# Substitutions in a nanobody against a Bacillales FeS cluster biogenesis domain-containing protein

A tryptophan, with its broad indole ring, is the most distinctive residue of the site considered here. It sits on a helix of our target, the FeS cluster biogenesis domain-containing protein from Bacillales, in a surface that combines acidic helical residues with strands of mixed polar and hydrophobic character.

The target sequence: MNSETYIDFIFARKAADSGFSQEIDSLLAELFPSKRISWYLDEKVSEGADVVIAEIKGMSPFQNEDEAIEFIEQRAGDTFWEYLQGYKIFIYPNKRGCGSCGTH

The starting nanobody: EVQLVESGGGVVQPGGSLRLSCAASGFFFGYSGMSWVRQAPGKGPEWVSSINAFESNILYADSVKGRFTISRDNSKNTLYLQMNSLRPEDTALYYCAKEGPRRRTLEYSSQGTLVTVSS

Co-folded model of the target and the binder:
Amino acid sequence: MNSETYIDFIFARKAADSGFSQEIDSLLAELFPSKRISWYLDEKVSEGADVVIAEIKGMSPFQNEDEAIEFIEQRAGDTFWEYLQGYKIFIYPNKRGCGSCGTH
Amino acid sequence: EVQLVESGGGVVQPGGSLRLSCAASGFFFGYSGMSWVRQAPGKGPEWVSSINAFESNILYADSVKGRFTISRDNSKNTLYLQMNSLRPEDTALYYCAKEGPRRRTLEYSSQGTLVTVSS
Repeated sequence: MNSETYIDFIFARKAADSGFSQEIDSLLAELFPSKRISWYLDEKVSEGADVVIAEIKGMSPFQNEDEAIEFIEQRAGDTFWEYLQGYKIFIYPNKRGCGSCGTH
Repeated sequence: EVQLVESGGGVVQPGGSLRLSCAASGFFFGYSGMSWVRQAPGKGPEWVSSINAFESNILYADSVKGRFTISRDNSKNTLYLQMNSLRPEDTALYYCAKEGPRRRTLEYSSQGTLVTVSS
């Protein structure tokens, strides 16, 4: 079963010299080894903090948000959780005819 | 800096209604799960209700199901709790809380707003 999958993460840490986007890219590569999932990182400047917004999209076996959350909880390490501020998860399971493609 | 400010508490008769609001700032409200927790006099905290950022996963404690409705308005960074059919055992200090991303734990809470249900 393949689901259109969209995940946004917001990561933050105390501002440092550089390397936050690279570190986030490495963490996401470990979390999502599938070639069917990719991401774009948007680096933000905020007072005293490094912020990265990760926009993740692709195809996954997740049937709903809870499955995606459980997967992340089982696989993500402490550094991921230290940086993570929040997330949004959108899962669109593959069906014939789109009965539930609305504002989900 | 995370800030949560509740309002809408007060004194109400049994069977009455109140709507609590929680104004949030200092974090990405639209990306966070939110909860209501209450603490009755002389008791420990009791989880009341939770809502995720998408409003697609809404949970209630058994003691309030069918009487309370949690909602959020992400455009106003505000969390709500509509409380109907209030009972004396609902008397408590009500807090909103930001859920942490790991294991949906509560990460921060506020001073609260007092709800008193009495004749």

Every structure here is computed, and every effect on binding is judged from those models, with nothing measured. Residues are numbered sequentially along each chain, without an antibody numbering scheme. Each substitution is made in the binder's parent sequence, meaning the best design so far.

1. Binder Y31 lies in CDR1, the first antigen-binding loop, and has no assignable contacts because the starting design cannot be placed reliably on the target. If we change Y to D at position 31, does binding suffer? Prediction: yes, it suffers. The variant cannot be placed either, so there are no contacts to explain the loss.

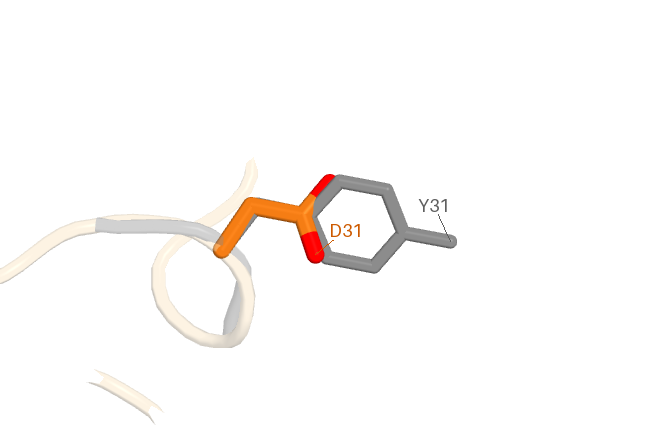
Y to D at position 31, with the old binder laid onto the new pose, the old side chain gray, the new one orange and no target residue (otherwise blue) near enough to draw. Here and below, any dashes link polar atoms that lie close in one sampled model; some don't hold up in repeat predictions, and the text doesn't count them.

2. Binder R102, in CDR3, likewise has no known partner. How does binding shift, if at all, with R to E at position 102? Prediction: it shifts downward. The complex remains uncertain, though an added negative charge may be unwelcome near an acidic surface.

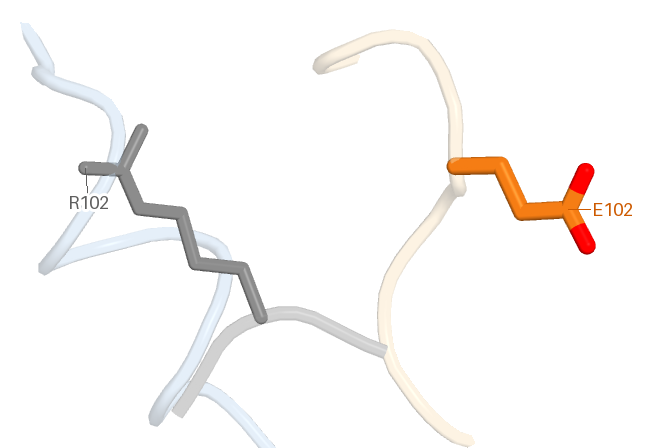
R to E at position 102, with the old binder laid onto the new pose and no target residue in range.

3. Binder F28 is an aromatic residue of CDR1, its contacts also undefined. How is the favourability of binding affected by F to H at position 28? Prediction: it goes down. Histidine is the more polar ring, but without a dependable model we cannot say whether that matters.

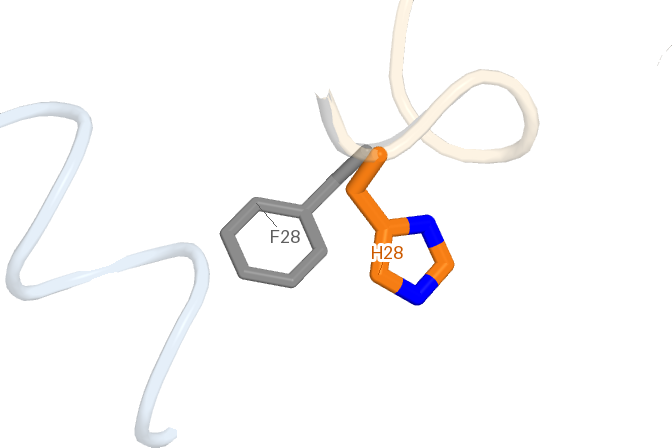
F to H at position 28, with the old binder laid onto the new pose and no target residue nearby.

4. Return to binder R102, still without an assigned partner. Is the variant with R to H at position 102 going to bind worse? Prediction: yes, worse. Histidine is shorter and mostly neutral, but the unsettled complex offers no structural explanation.

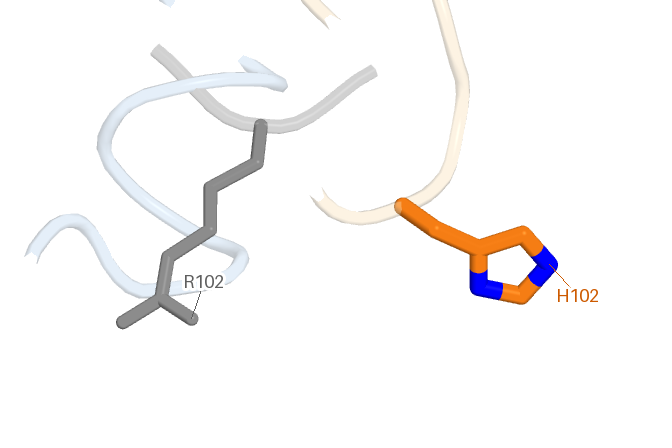
R to H at position 102, with the old binder laid onto the new pose and no target residue close enough to show.

5. The neighbours of binder Y31 are still unknown. Would binding suffer with Y to T at position 31? Prediction: yes, it would. A hydroxyl remains and the ring goes, but the placement is too uncertain to interpret.

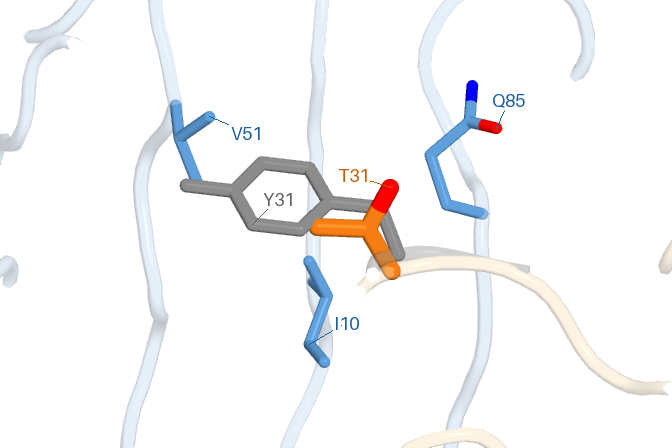
Y to T at position 31, with the old binder laid onto the new pose, beside target I10, V51 and Q85.

6. Binder R103 is the middle of three consecutive CDR3 arginines, with no contacts established. How does binding shift with R to N at position 103? Prediction: it shifts sharply upward, and this variant becomes the parent sequence. The nanobody now takes a credible pose, in which the backbone of N103 hydrogen bonds to target E73. Since that bond needs no particular side chain, the gain may come from a shorter residue letting the loop settle.

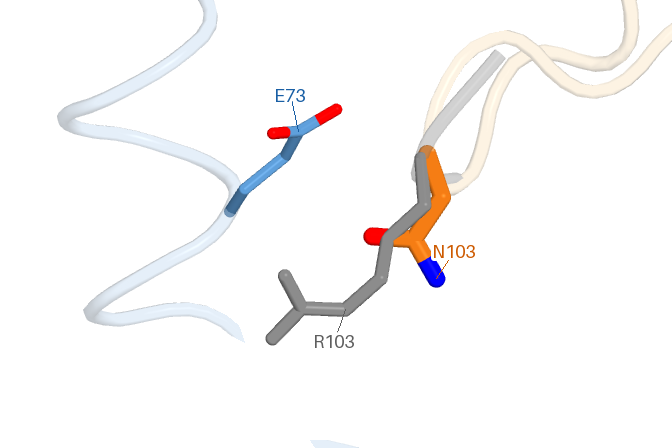
R to N at position 103, with target E73.

7. In this pose, binder R102 forms a salt bridge with target D78 and rests against target W81. What does R to Y at position 102 do to the favourability of binding? Prediction: it goes down steeply. The model no longer places the binder reliably. Tyrosine could in principle lie against an indole, but it cannot pair charges with aspartate, which is the likely problem.

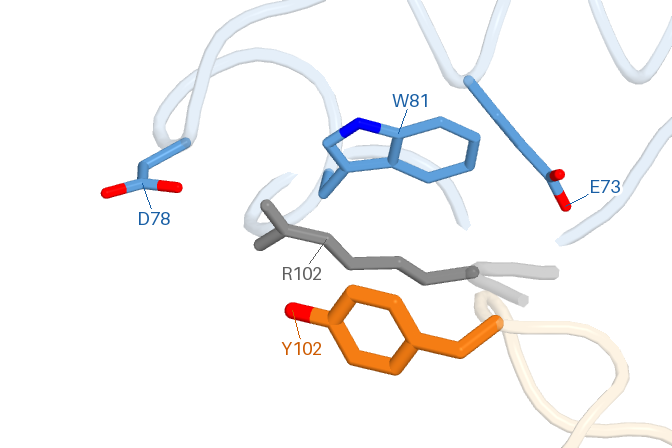
R to Y at position 102, laid onto the earlier design's pose, with target E73, D78 and W81.

8. Binder N103 makes its backbone hydrogen bond to target E73. Is the variant with N to Q at position 103 going to bind worse? Prediction: yes, worse. Glutamine keeps the same bond, so the contacts do not explain the difference. A preference for a short side chain would fit both this result and the one for arginine.

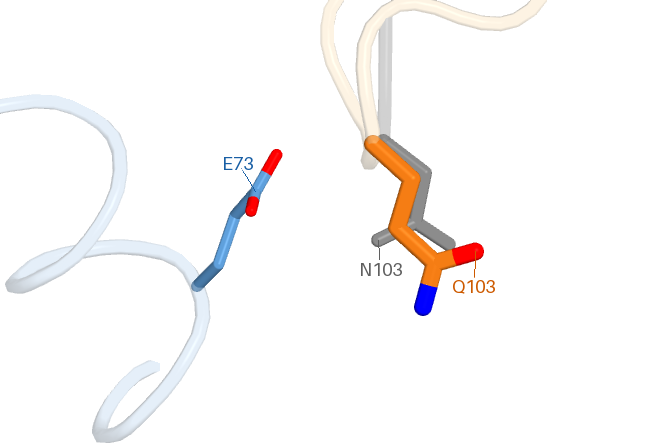
N to Q at position 103, with target E73.

9. Binder R102 meets both the charge of target D78 and the ring of target W81. If we change R to M at position 102, does binding suffer? Prediction: yes, severely. No trustworthy pose remains. Methionine is long and flexible but uncharged, which suggests that reach alone is insufficient here.

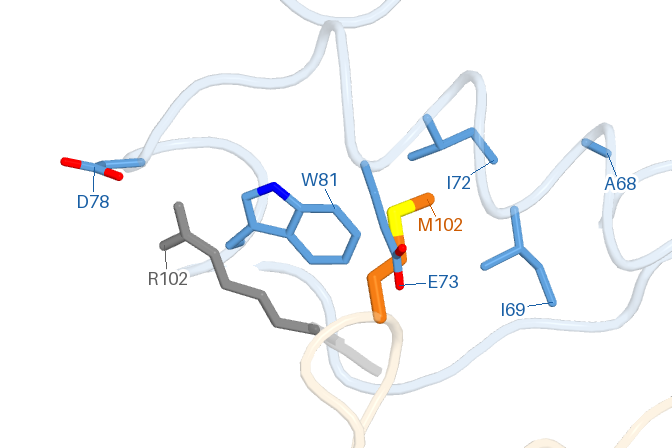
R to M at position 102, laid onto the earlier design's pose, with target residues including E73, D78 and W81.

10. Binder G30, in CDR1, only grazes target K88. How does binding shift, if at all, with G to D at position 30? Prediction: it shifts upward, and D30 joins N103 in the parent sequence. Aspartate also makes only glancing contact with K88, so no new bond accounts for the gain. Longer-range attraction to the lysine, or a less flexible loop, might contribute.

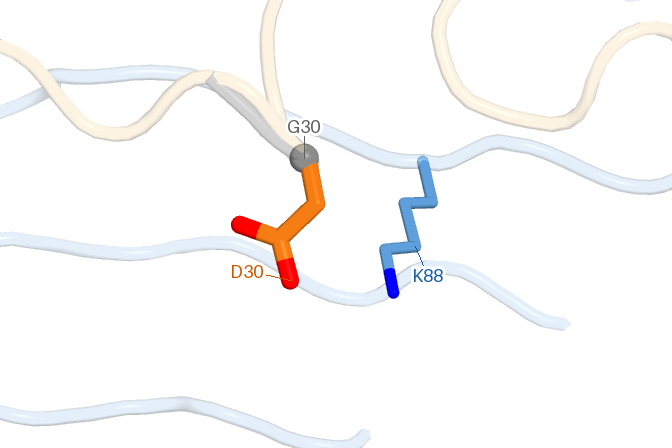
G to D at position 30, with target K88.

11. Binder R104, in CDR3, forms a salt bridge with target D66 and leans on target I69. How is the favourability of binding affected by R to S at position 104? Prediction: it falls a long way. Serine keeps no consistent contact with the target, probably because it lacks both the charge to pair with D66 and the length to cover I69.

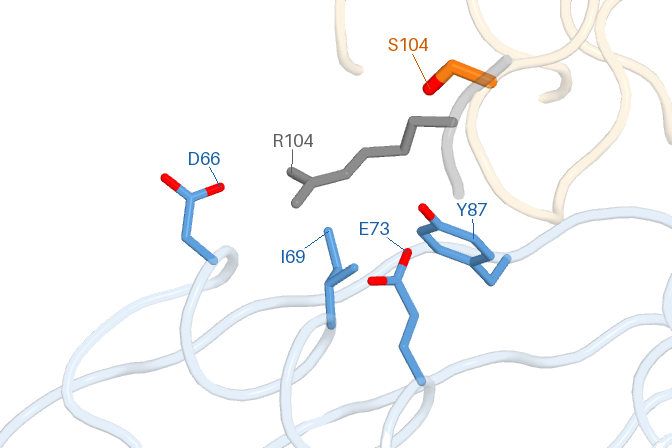
R to S at position 104, with target D66, I69, E73 and Y87.

12. Binder R102 still pairs with target D78 and lies against target W81. Will the variant with R to N at position 102 bind worse? Prediction: yes, far worse. Its placement becomes uncertain. The exchange that helps at position 103 here removes a salt bridge, which plausibly explains why adjacent arginines respond so differently.

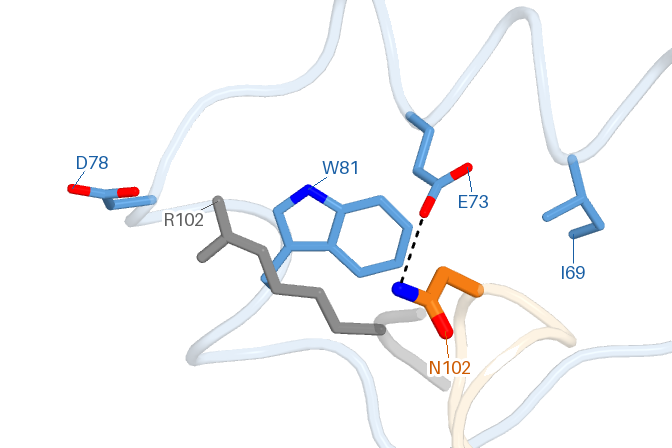
R to N at position 102, with target I69, E73, D78 and W81.

13. Binder Y31 nestles against target D8, I10, G86, Y87 and K88, and shares a backbone-to-backbone hydrogen bond with Y87. Would binding suffer with Y to L at position 31? Prediction: yes, greatly. The complex loses its defined arrangement. Leucine is hydrophobic, but its branched shape may fit these strands less well than a flat ring.

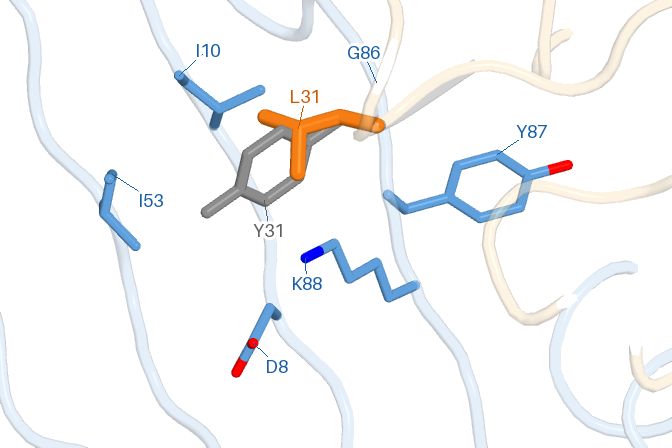
Y to L at position 31, laid onto the earlier design's pose, with target D8, I10, I53 and G86 to K88.

14. Binder R104 has a charged partner in target D66 and a hydrophobic one in target I69. How does binding shift with R to I at position 104? Prediction: it shifts far downward. There is no dependable pose to inspect. Taken with serine, this suggests that neither polarity nor hydrophobicity alone replaces a long, positive side chain.

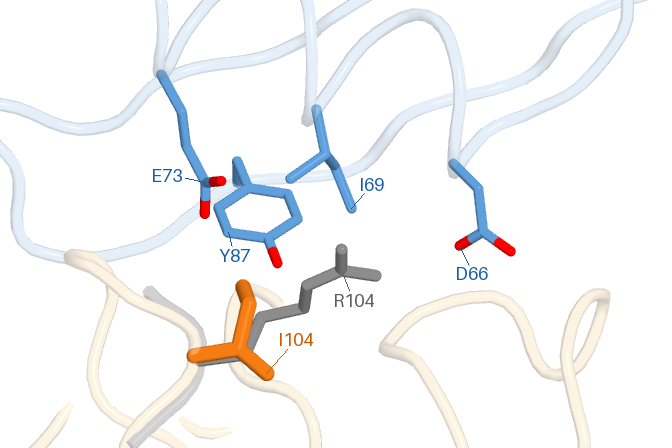
R to I at position 104, with target D66, I69, E73 and Y87.

15. Consider again binder Y31, spread over target D8, I10 and G86 to K88, its backbone bonded to that of Y87. How does Y to A at position 31 affect the favourability of binding? Prediction: it drops sharply. The binder can no longer be positioned with confidence. Alanine has the same backbone groups to offer, so the missing side-chain packing is the likely cause.

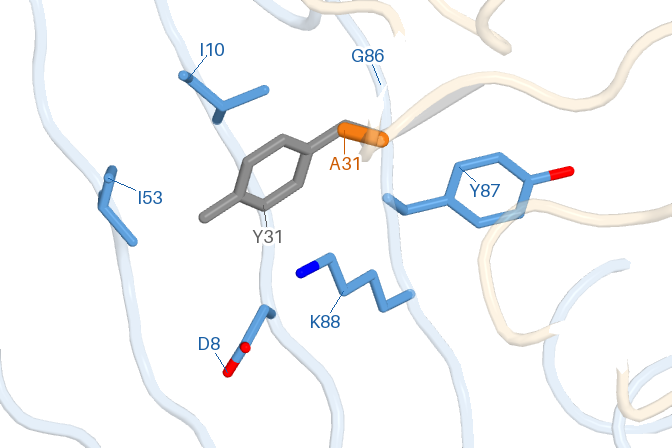
Y to A at position 31, laid onto the earlier design's pose, with target D8, I10, I53 and G86 to K88.

16. Binder F54, in CDR2, sits against target F90. Is the variant with F to N at position 54 going to bind worse? Prediction: no, far better, and N54 is carried into the parent sequence. Asparagine still touches F90 and adds a hydrogen bond to the backbone of target I89. The strand apparently presents a polar group that an amide can satisfy and a phenyl ring cannot.

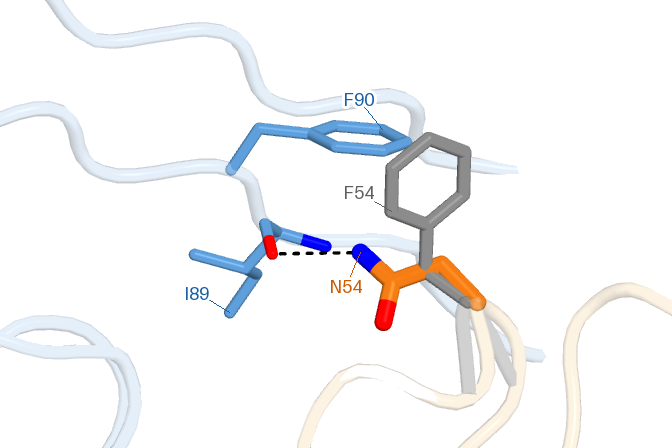
F to N at position 54, with target I89 and F90.

17. Binder Y31 now contacts target I10, G86, Y87 and K88 and keeps its backbone bond to Y87. If we change Y to F at position 31, does binding suffer? Prediction: no, it holds about steady, and the parent sequence keeps tyrosine. Phenylalanine preserves all these contacts and also touches target D8. The ring therefore seems to matter, while the hydroxyl appears dispensable.

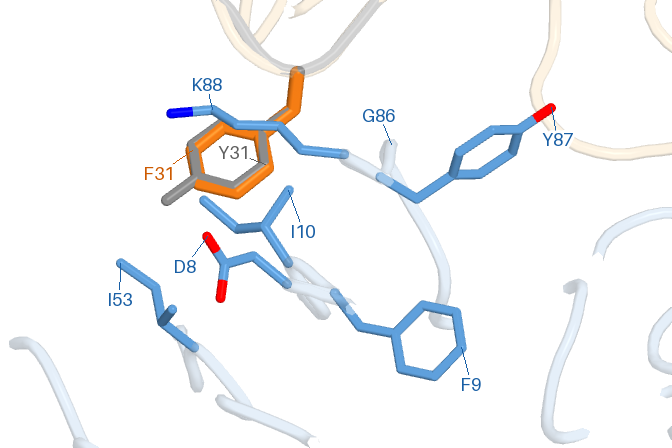
Y to F at position 31, with target residues including D8, I10 and G86 to K88.

18. With N54 present, binder R102 retains its salt bridge to target D78 and its contact with target W81. How does binding shift with R to N at position 102 in this setting? Prediction: it shifts steeply downward. Asparagine still touches W81, but the salt bridge is gone, and binder R104 loses its packing against target I69. The charge pair may thus help to position the neighbouring part of the loop.

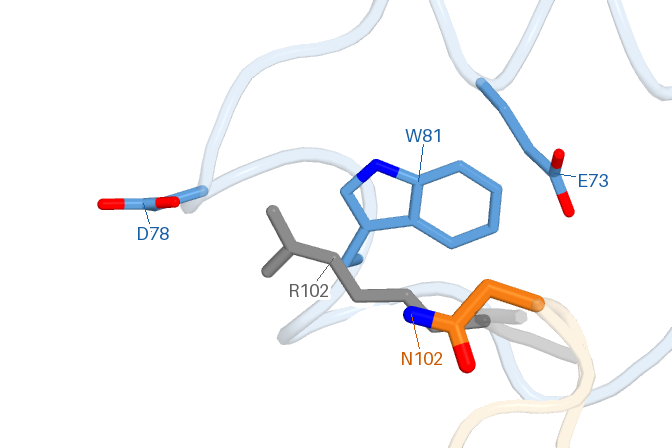
R to N at position 102, with target E73, D78 and W81.

The best design overall combines G to D at position 30, F to N at position 54 and R to N at position 103. It is predicted to bind far better than the start, and its interface is modelled with confidence.

Its sequence: EVQLVESGGGVVQPGGSLRLSCAASGFFFDYSGMSWVRQAPGKGPEWVSSINANESNILYADSVKGRFTISRDNSKNTLYLQMNSLRPEDTALYYCAKEGPRNRTLEYSSQGTLVTVSS

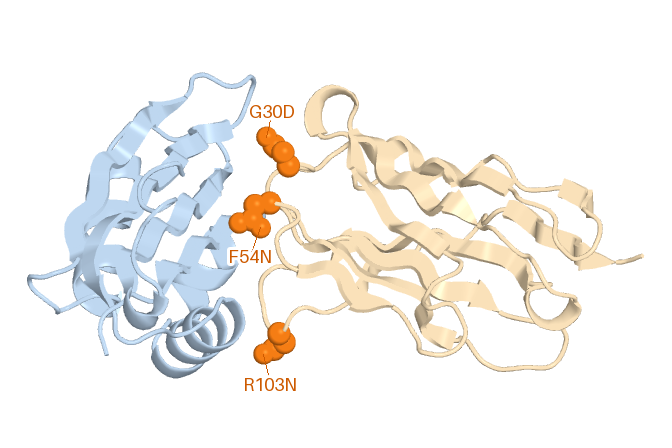
The whole final complex, with the target pale blue, the binder pale orange and the side chains that differ from the start as orange spheres.

What, then, does this target want from a binder? On its helices, the predictions favour two long, positive side chains: binder R102 against target D78 and W81, and binder R104 against target D66 and I69. Between them, at position 103, they prefer a compact asparagine to glutamine or arginine.

On the strands, they favour an aromatic ring at binder position 31, either tyrosine or phenylalanine, and a small amide at position 54 that can bond to the backbone of target I89. Aspartate is preferred to glycine at position 30, for reasons that are less clear. The modelled interface also includes binder F28 against target I10 and Q85, binder N52 hydrogen bonded to target E65, and binder P101 against target L84, Q85 and Y87, although these variants say little about what those positions require.

The predictions argue against removing the charge at binder position 102 or 104, giving up the ring at 31, or lengthening the side chain at 103. They also caution against assuming that an acidic surface rewards every arginine, or that an aromatic target residue is always best met by another ring.